Substitutions in a nanobody modelled against a RelE/ParE family toxin

Target, a type II toxin-antitoxin system RelE/ParE family toxin from Bacteroidota: MRNYYFSRKALSDISKIYEYTYLQWSESQADKYYKLLINYCILISKNPHLGKKYDKIIPGLLGYHTKHHIIFYNIINENKIEIIRILGREMDLKNRLKKDNL

Starting binder, a 119-residue nanobody (VHH): QVQLQESGGGLVQSGGSLRLSCAASRNIYAFIAIGWYRQAPGNQRELVASITFNGKTNYVDSVKGRFTISRDIAENTVYLQMNSLNPEDTAVYYCKGHIIISNRLYSYWGKGTQVTVSS

Backbone model:
């Protein structure tokens, strides 16, 4: 059975998304959107090749596009994926992704 | 495991002040948000004030200018300074924290502390 886990940066990303939603909308909306993002992570863990390839940025990187965010991940092995980043669709993706490697 | 514990409630006369404390069993930066809620008899529990891990604060209109939420990282504690109290502030006050552990979002409530404001 394949599982997923958050990198340190992805945990920070989803925490900031929760914070933003909590402050701008409501606790209820923040809880709901968090659950939606987790459901996407579960979907990705079951179907890891659904993401688009981002090899030009980082070899092996995949990105699953949602309405508001892109969930970036790597396939670690048969039983694991790692969620690398969860970034807004209009962010400077190249800069944000490459910064993590420094 | 994760615990939140309120203290500082009590009986105070109208116009008085109280300082509530919410002590956390984990580093308070681990919580995405910690909020104070209150529940008067017969009412629903309502948000009063909140503070996020980045230090951003929010208040409901009925307490703005009278209540201040703050935190002390060294003590792992969030405070609610309540000034200019009136009888309508009488309620049980709860803290609630939101934290991600092992890829899951958890919410934890404290047990509550009674605040009673007399005329």
């Amino acid at each position: 059975m394949r599982n997923y886990y958050f990198s340190r940066k992805a945990l920070s990303d989803i925490s900031k998304i929760y914070e933003y939603t909590y402050l701008q909308w409501s606790e209820s909306q923040a809880d709901k959107y968090y659950k939606l993002l987790i459901n996407y992570c579960i979907l990705i863990s079951k179907n890891p090749h659904l993401g688009k390839k981002y090899d030009k940025i980082i070899p092996g990187l995949l990105g699953y596009h949602t309405k508001h965010h892109i969930i970036f991940y790597n396939i670690i092995n048969e039983n694991k994926i790692e969620i690398i980043r969860i970034l807004g669709r209009e962010m400077d993706l190249k800069n944000r992704l490459k910064k993590d490697n420094l | 495991q994760v615990q939140l514990q309120e203290s500082g409630g009590g009986l105070v006369q109208s116009g008085g002040s109280l300082r509530l404390s919410c002590a956390a069993s984990r580093n308070i930066y681990a919580f995405i948000a910690i909020g104070w809620y209150r529940q008067a008899p017969g009412n629903q529990r309502e948000l009063v004030a909140s503070i996020t891990f980045n230090g951003k604060t929010n208040y409901v209109d009925s307490v703005k200018g009278r209540f201040t939420i703050s935190r002390d990282i060294a003590e792992n504690t969030v405070y609610l300074q309540m000034n200019s109290l009136n009888p309508e502030d009488t309620a049980v006050y709860y803290c609630k924290g939101h934290i991600i552990i092992s890829n899951r979002l958890y919410s934890y409530w404290g047990k509550g502390t009674q605040v009673t404001v007399s005329s």

The site was largely helical, running from target Leu11 to Ile38, with Phe6 on a strand. The binder approached it with all three CDR loops and framework Tyr37. Numbering is sequential along each chain, not by an antibody scheme. All structures and binding outcomes were computed, not measured.

Trial 1. With p.Ile32Thr, the complex was predicted to be far less stable than the starting one. In CDR1, Ile32 had rested against target Ser15, Tyr18 and Glu19, whereas the variant could not be placed reliably. Threonine is also branched but is smaller and polar, suggesting a need for nonpolar bulk here.

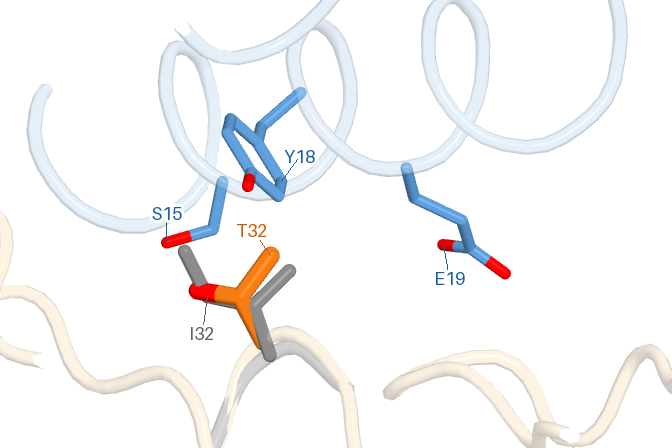
Position 32 in p.Ile32Thr beside target Ser15, Tyr18 and Glu19, with the old side chain gray, the new one orange and target residues blue. Only one of the repeated predictions is pictured each time, with dashes for its possible hydrogen bonds; the text follows the consensus of the predictions, so the two can differ.

Trial 2. Versus the running best, p.Ser102Gly/p.Asn103Ala was predicted to bind better, and replaced it. In CDR3, neither residue at 102 touched the target consistently. Ala103 gave up asparagine's contacts with target Tyr4 but kept those with Phe6 and Tyr34. Binder Arg104 and Leu105 gained backbone hydrogen bonds to Tyr34, so the loop may have settled more closely, through either substitution or both.

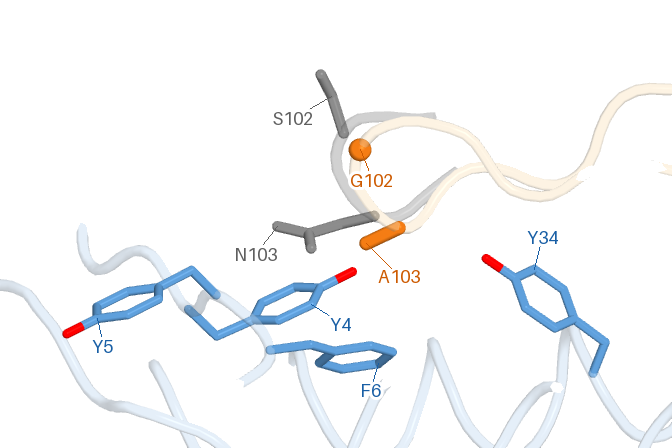
The p.Ser102Gly/p.Asn103Ala substitutions with target Tyr4, Phe6 and Tyr34.

Trial 3. The p.Ile101Asp variant was modelled as binding far less strongly than the running best. Neither side chain made a lasting target contact, yet the two new backbone bonds to target Tyr34 disappeared, as did the contact of binder Ile32 with target Glu19. The charge may have disturbed CDR3 indirectly.

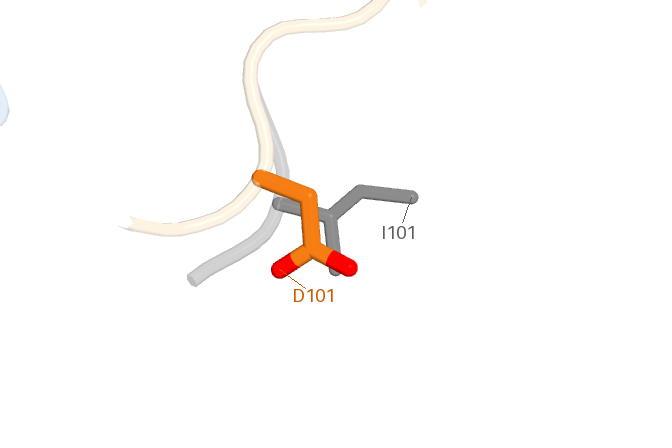
The p.Ile101Asp substitution, with no target residue near enough to draw.

Trial 4. Introducing p.Leu105Asn sharply lowered predicted affinity. In CDR3, Leu105 had lain against target Tyr18, Asp31 and Tyr34, and the variant had no dependable bound model. Asparagine is similar in size, so its polar amide probably suited the two aromatic rings poorly.

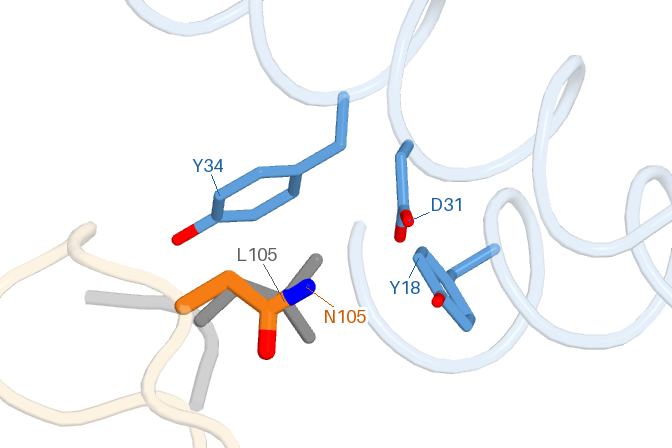
The p.Leu105Asn substitution with target Tyr18, Asp31 and Tyr34.

Trial 5. For p.Lys96Tyr, predicted binding deteriorated greatly. Lys96, at the base of CDR3, had formed a salt bridge with target Glu27, and the variant's placement was uncertain. A neutral, rigid ring cannot supply that charge pairing, which plausibly explained the loss.

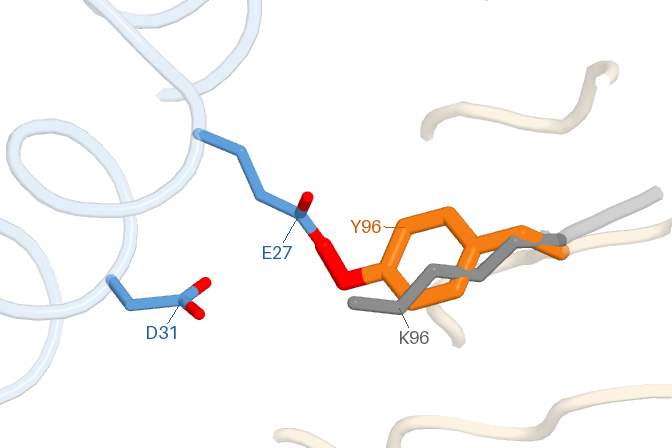
The p.Lys96Tyr substitution with target Glu27 and Asp31.

Trial 6. With p.Ser50Tyr/p.Arg104Lys, the complex was expected to be much less stable. Ser50 in CDR2 had sat against target Tyr22, and Arg104 had made a backbone bond to target Tyr34. No trustworthy arrangement emerged for the variant. Crowding by the new ring seemed likelier than harm from the conservative lysine, but neither was tested alone.

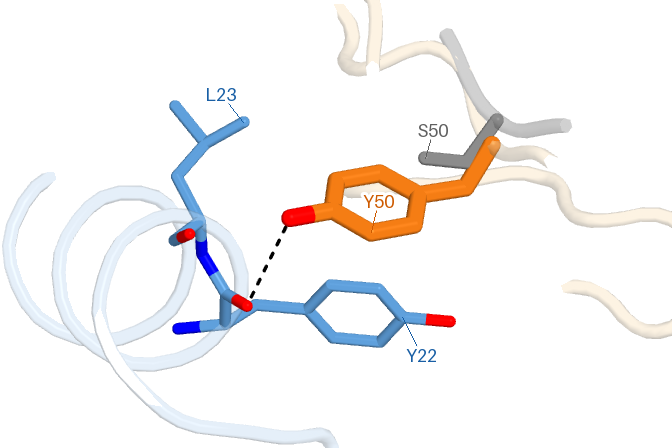
The p.Ser50Tyr substitution with target Tyr22 and Leu23.

Trial 7. Versus the running best, p.Asn58Lys bound better in the prediction and was carried forward. Asn58 in CDR2 had only grazed target Leu23, whereas the longer lysine hydrogen-bonded to the backbone of target Tyr22. Binder Ser50 also gained a bond to Tyr22, although Arg104 lost its bond to target Tyr34. Lysine's reach probably let it satisfy a free carbonyl near the helix end.

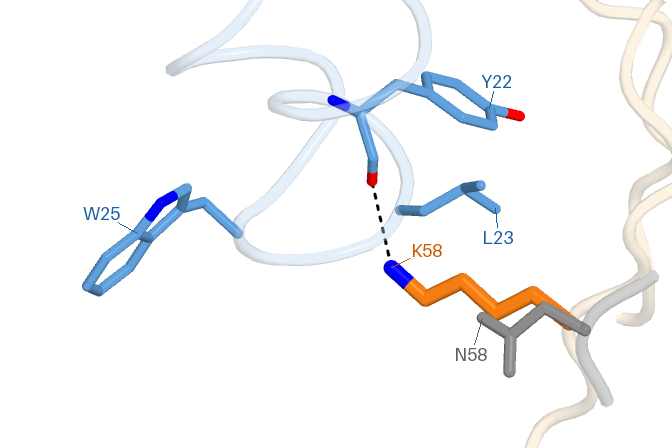
The p.Asn58Lys substitution with target Tyr22, Leu23 and Trp25.

Trial 8. Assessed on this new background, p.Ile101Asp was predicted to bind less strongly than the running best. Position 101 again made no steady contact, but binder Ile32, Phe53 and His98 lost their packing against target Glu19, Ser15 and Tyr18, respectively. The contacts did not reveal how the effect spread.

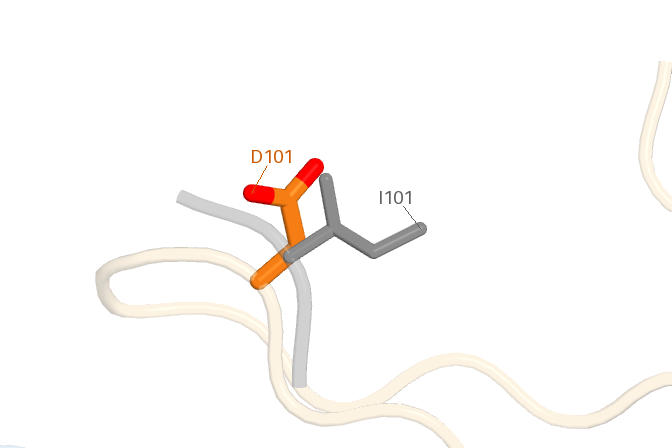
Position 101 in p.Ile101Asp, with no target residue within drawing range.

Trial 9. Introducing p.Ser50Pro/p.Asn54Gly lowered modelled affinity. In CDR2, Pro50 still touched target Tyr22 but lacked serine's hydrogen bond, and Gly54 held target Glu19 only through its backbone. Binder Lys58 shifted its bond from target Tyr22 to Leu23, while binder Tyr37 gained one to Tyr22. Losing either polar side chain could have contributed.

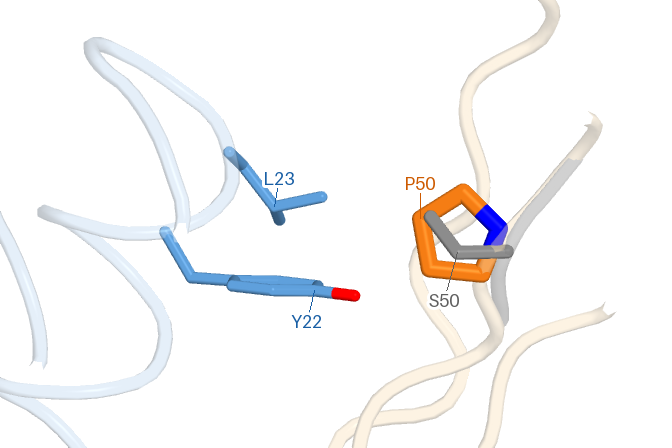
The p.Ser50Pro substitution with target Tyr22 and Leu23.

Trial 10. For p.Asn54Ser/p.Lys96Arg, predicted binding improved, making this the running best. Ser54 kept the hydrogen bond to target Glu19, and Arg96 kept the salt bridge with target Glu27. Both lost some packing, and binder Ile100 left target Leu11. Arginine's guanidinium can pair well with a carboxylate, but the contacts neither explained the gain nor assigned it to one substitution.

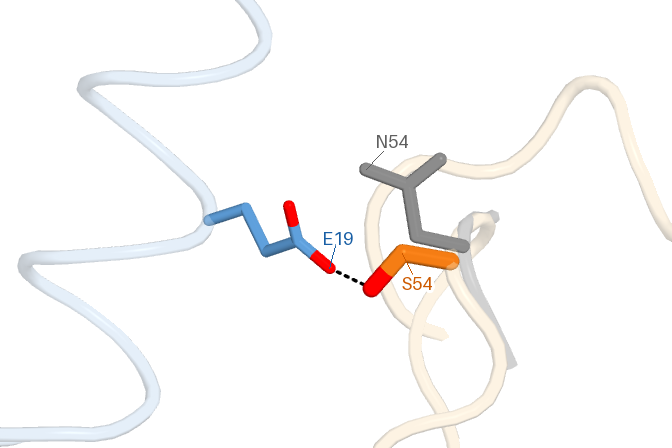
The p.Asn54Ser substitution with target Glu19.

Trial 11. With p.Ser50Pro/p.His98Phe, the modelled complex was far less stable. Pro50 again lacked the bond to target Tyr22. In CDR3, His98 had hydrogen-bonded to target Tyr18 and Glu27, whereas phenylalanine, with no polar ring atoms, merely leaned on Glu27. Binder Lys58 also traded two backbone partners for one. These polar losses together probably outweighed the new packing elsewhere.

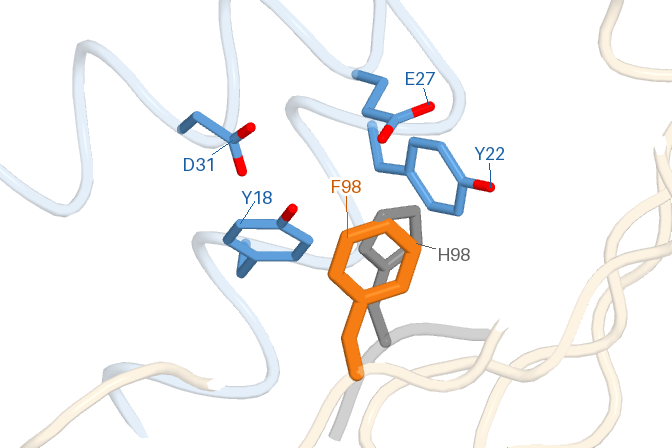
The p.His98Phe substitution with target Tyr18, Tyr22, Glu27 and Asp31.

Trial 12. Versus the running best, p.Ala103Val/p.Arg104His was predicted to bind about equally well, and was not adopted. Valine retained alanine's contacts and also reached target Tyr4, while histidine, like arginine, only brushed target Tyr34. Added packing may have offset the hydrogen bonds lost by binder Lys58 and Leu105.

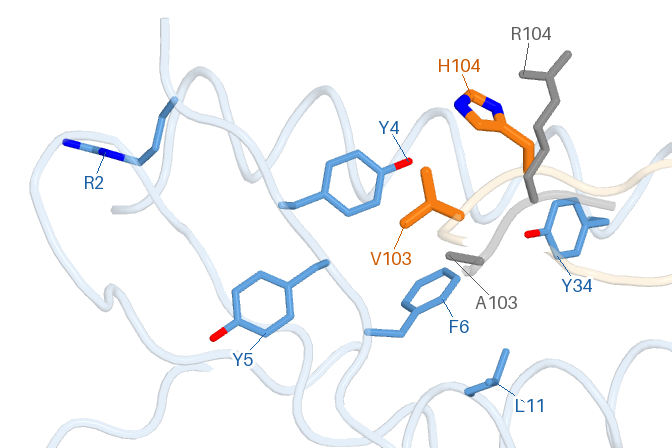
The p.Ala103Val/p.Arg104His substitutions with target Tyr4, Phe6 and Tyr34.

Trial 13. The p.Ile32Glu/p.Phe53Tyr variant was computed to bind much less strongly. Glu32 gained a hydrogen bond to target Ser15 but lost contact with Glu19, whose like charge may have repelled it. In CDR2, Tyr53 kept phenylalanine's contacts with target Ser15 and Glu19 but not Lys16. Their separate effects were unresolved.

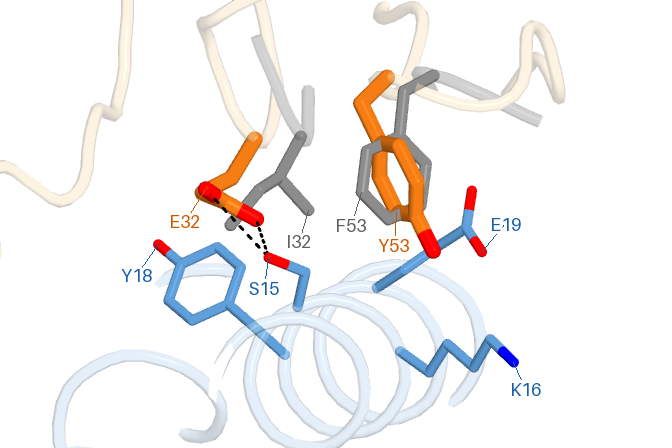
The p.Ile32Glu/p.Phe53Tyr substitutions with target Ser15, Lys16, Tyr18 and Glu19.

Trial 14. Introducing p.Ile32His/p.Ala33Gly greatly reduced predicted affinity. His32 likewise bonded to target Ser15 and left Glu19. Gly33 lacked the methyl group that had met target Tyr22, and binder Ser50 lost its bond to that residue. Both substitutions may have loosened the fit of CDR1 against the helix.

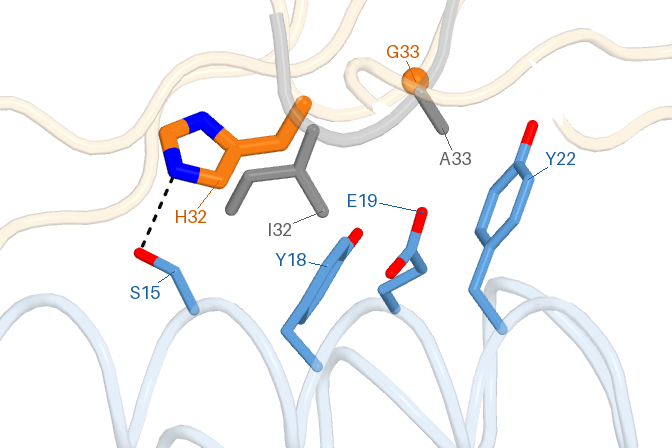
The p.Ile32His/p.Ala33Gly substitutions with target Ser15, Tyr18, Glu19 and Tyr22.

Trial 15. For p.Ile32Tyr/p.Arg104Met, modelled binding deteriorated markedly. Tyr32 also exchanged contact with target Glu19 for a bond to Ser15, and binder His98 lost its hold on target Tyr18. Met104 gave up only a marginal contact with target Tyr34, so the bulky ring at 32 was the likelier, though unproven, cause.

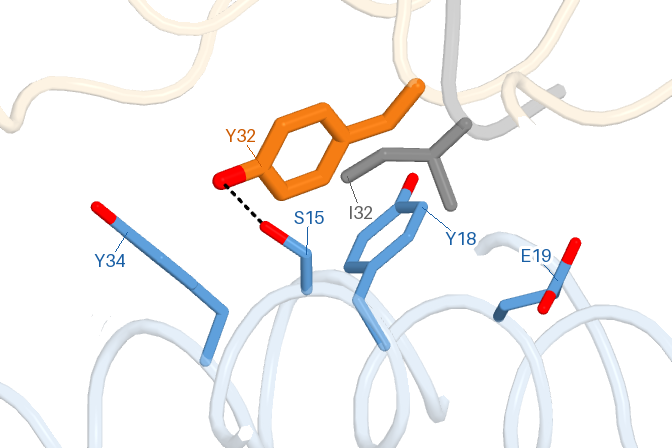
The p.Ile32Tyr substitution with target Ser15, Tyr18, Glu19 and Tyr34.

Trial 16. With p.Ile32Val/p.Leu105Arg, the complex was predicted to be far less stable. The shorter Val32 no longer reached target Glu19. Arg105 stayed against target Tyr18 and Tyr34 and formed a salt bridge with Asp31, but lacked leucine's backbone bond to Tyr34. Binder His98 also lost its bond to Tyr18. The new charge pair apparently could not compensate.

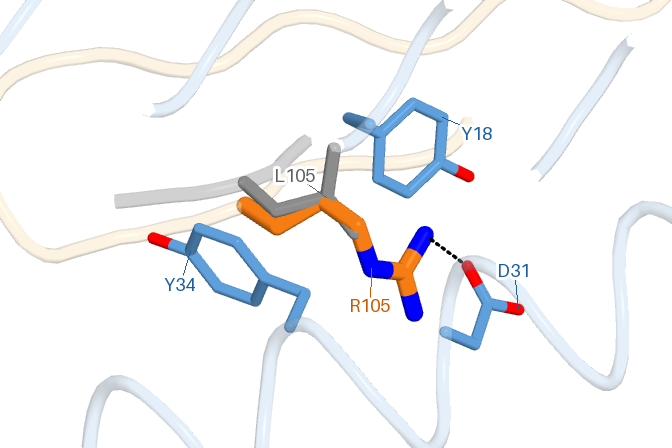
The p.Leu105Arg substitution with target Tyr18, Asp31 and Tyr34.

Trial 17. Versus the running best, p.Ser50Gly/p.His98Arg was expected to bind worse. Gly50 lost the hydrogen bond and most contact with target Tyr22. Arg98 kept a bond to target Tyr18, though no longer lying against it, and formed salt bridges with Glu27 and Asp31. Reduced packing on both tyrosines may have cost more than the charges returned.

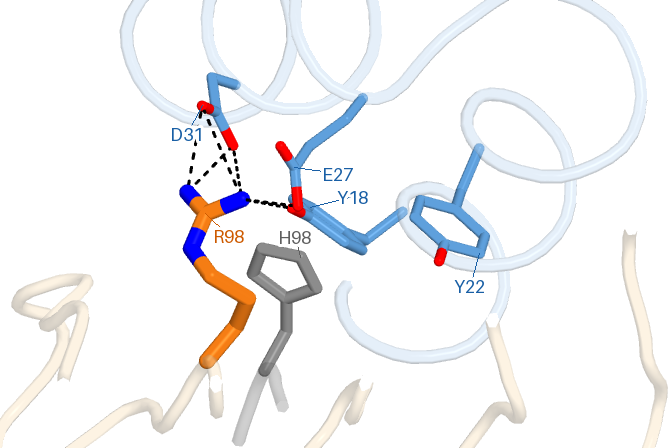
The p.His98Arg substitution with target Tyr18, Tyr22, Glu27 and Asp31.

Trial 18. The p.Thr52Lys/p.Leu105Ala variant was predicted to bind far less strongly, and yielded no credible complex. Thr52 in CDR2 had hydrogen-bonded to target Glu19 and nestled against Leu23, where lysine may have been too long. Alanine at 105 would cover little of target Tyr18 and Tyr34. Either change could have sufficed.

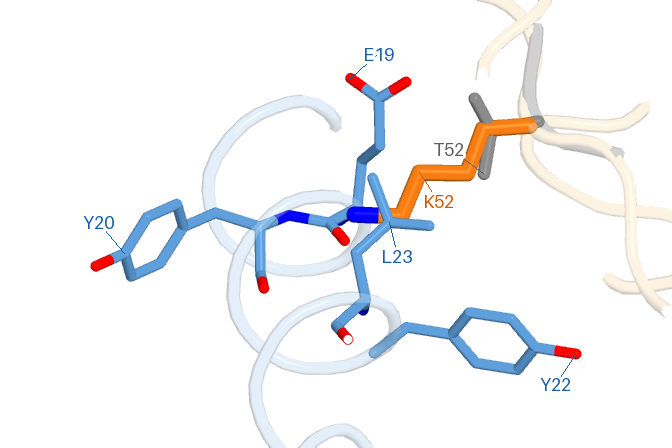
The p.Thr52Lys substitution, overlaid on the earlier design's pose, with target Glu19, Tyr22 and Leu23.

The best design overall came from trial 10 and carried p.Asn54Ser/p.Asn58Lys/p.Lys96Arg/p.Ser102Gly/p.Asn103Ala. It had a confidently modelled interface and far better predicted binding than the start.

Final binder: QVQLQESGGGLVQSGGSLRLSCAASRNIYAFIAIGWYRQAPGNQRELVASITFSGKTKYVDSVKGRFTISRDIAENTVYLQMNSLNPEDTAVYYCRGHIIIGARLYSYWGKGTQVTVSS

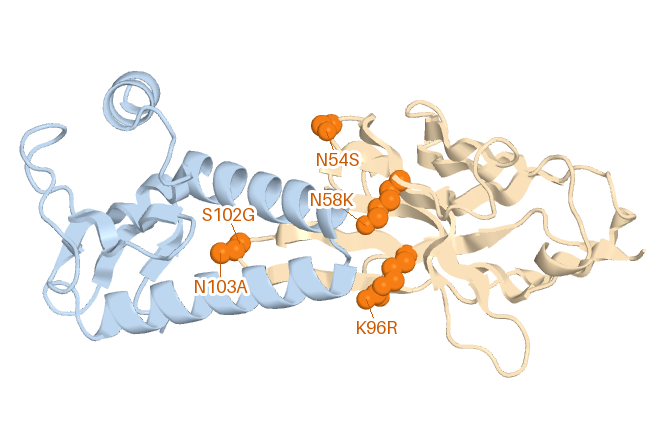
The final complex, with the target pale blue, the binder pale orange and side chains differing from the start as orange spheres.

Against this target, the predictions favored medium-sized nonpolar side chains at two binder positions: Ile32 against target Ser15, Tyr18 and Glu19, and Leu105 against target Tyr18 and Tyr34. Every variant altering either fared far worse, although only threonine at 32 and asparagine at 105 were tested alone.

Around these, the models favored a positive charge at binder 96 for target Glu27, and histidine at 98 bridging target Tyr18 and Glu27. They also favored small hydrogen-bonding residues at binder 50 for target Tyr22 and at 52 and 54 for target Glu19, with Ala33 and Phe53 adding packing. Lysine at 58, which finally bonded to the backbone of target Tyr22 and Trp25, was the only gain isolated to one substitution. Gly102 and Ala103 were favored as a pair, with CDR3 backbone bonds to target Tyr34.

The predictions argued against tyrosine at binder 96, aspartate at 101 despite its lack of direct contact, and trading snug packing for an extra hydrogen bond or salt bridge.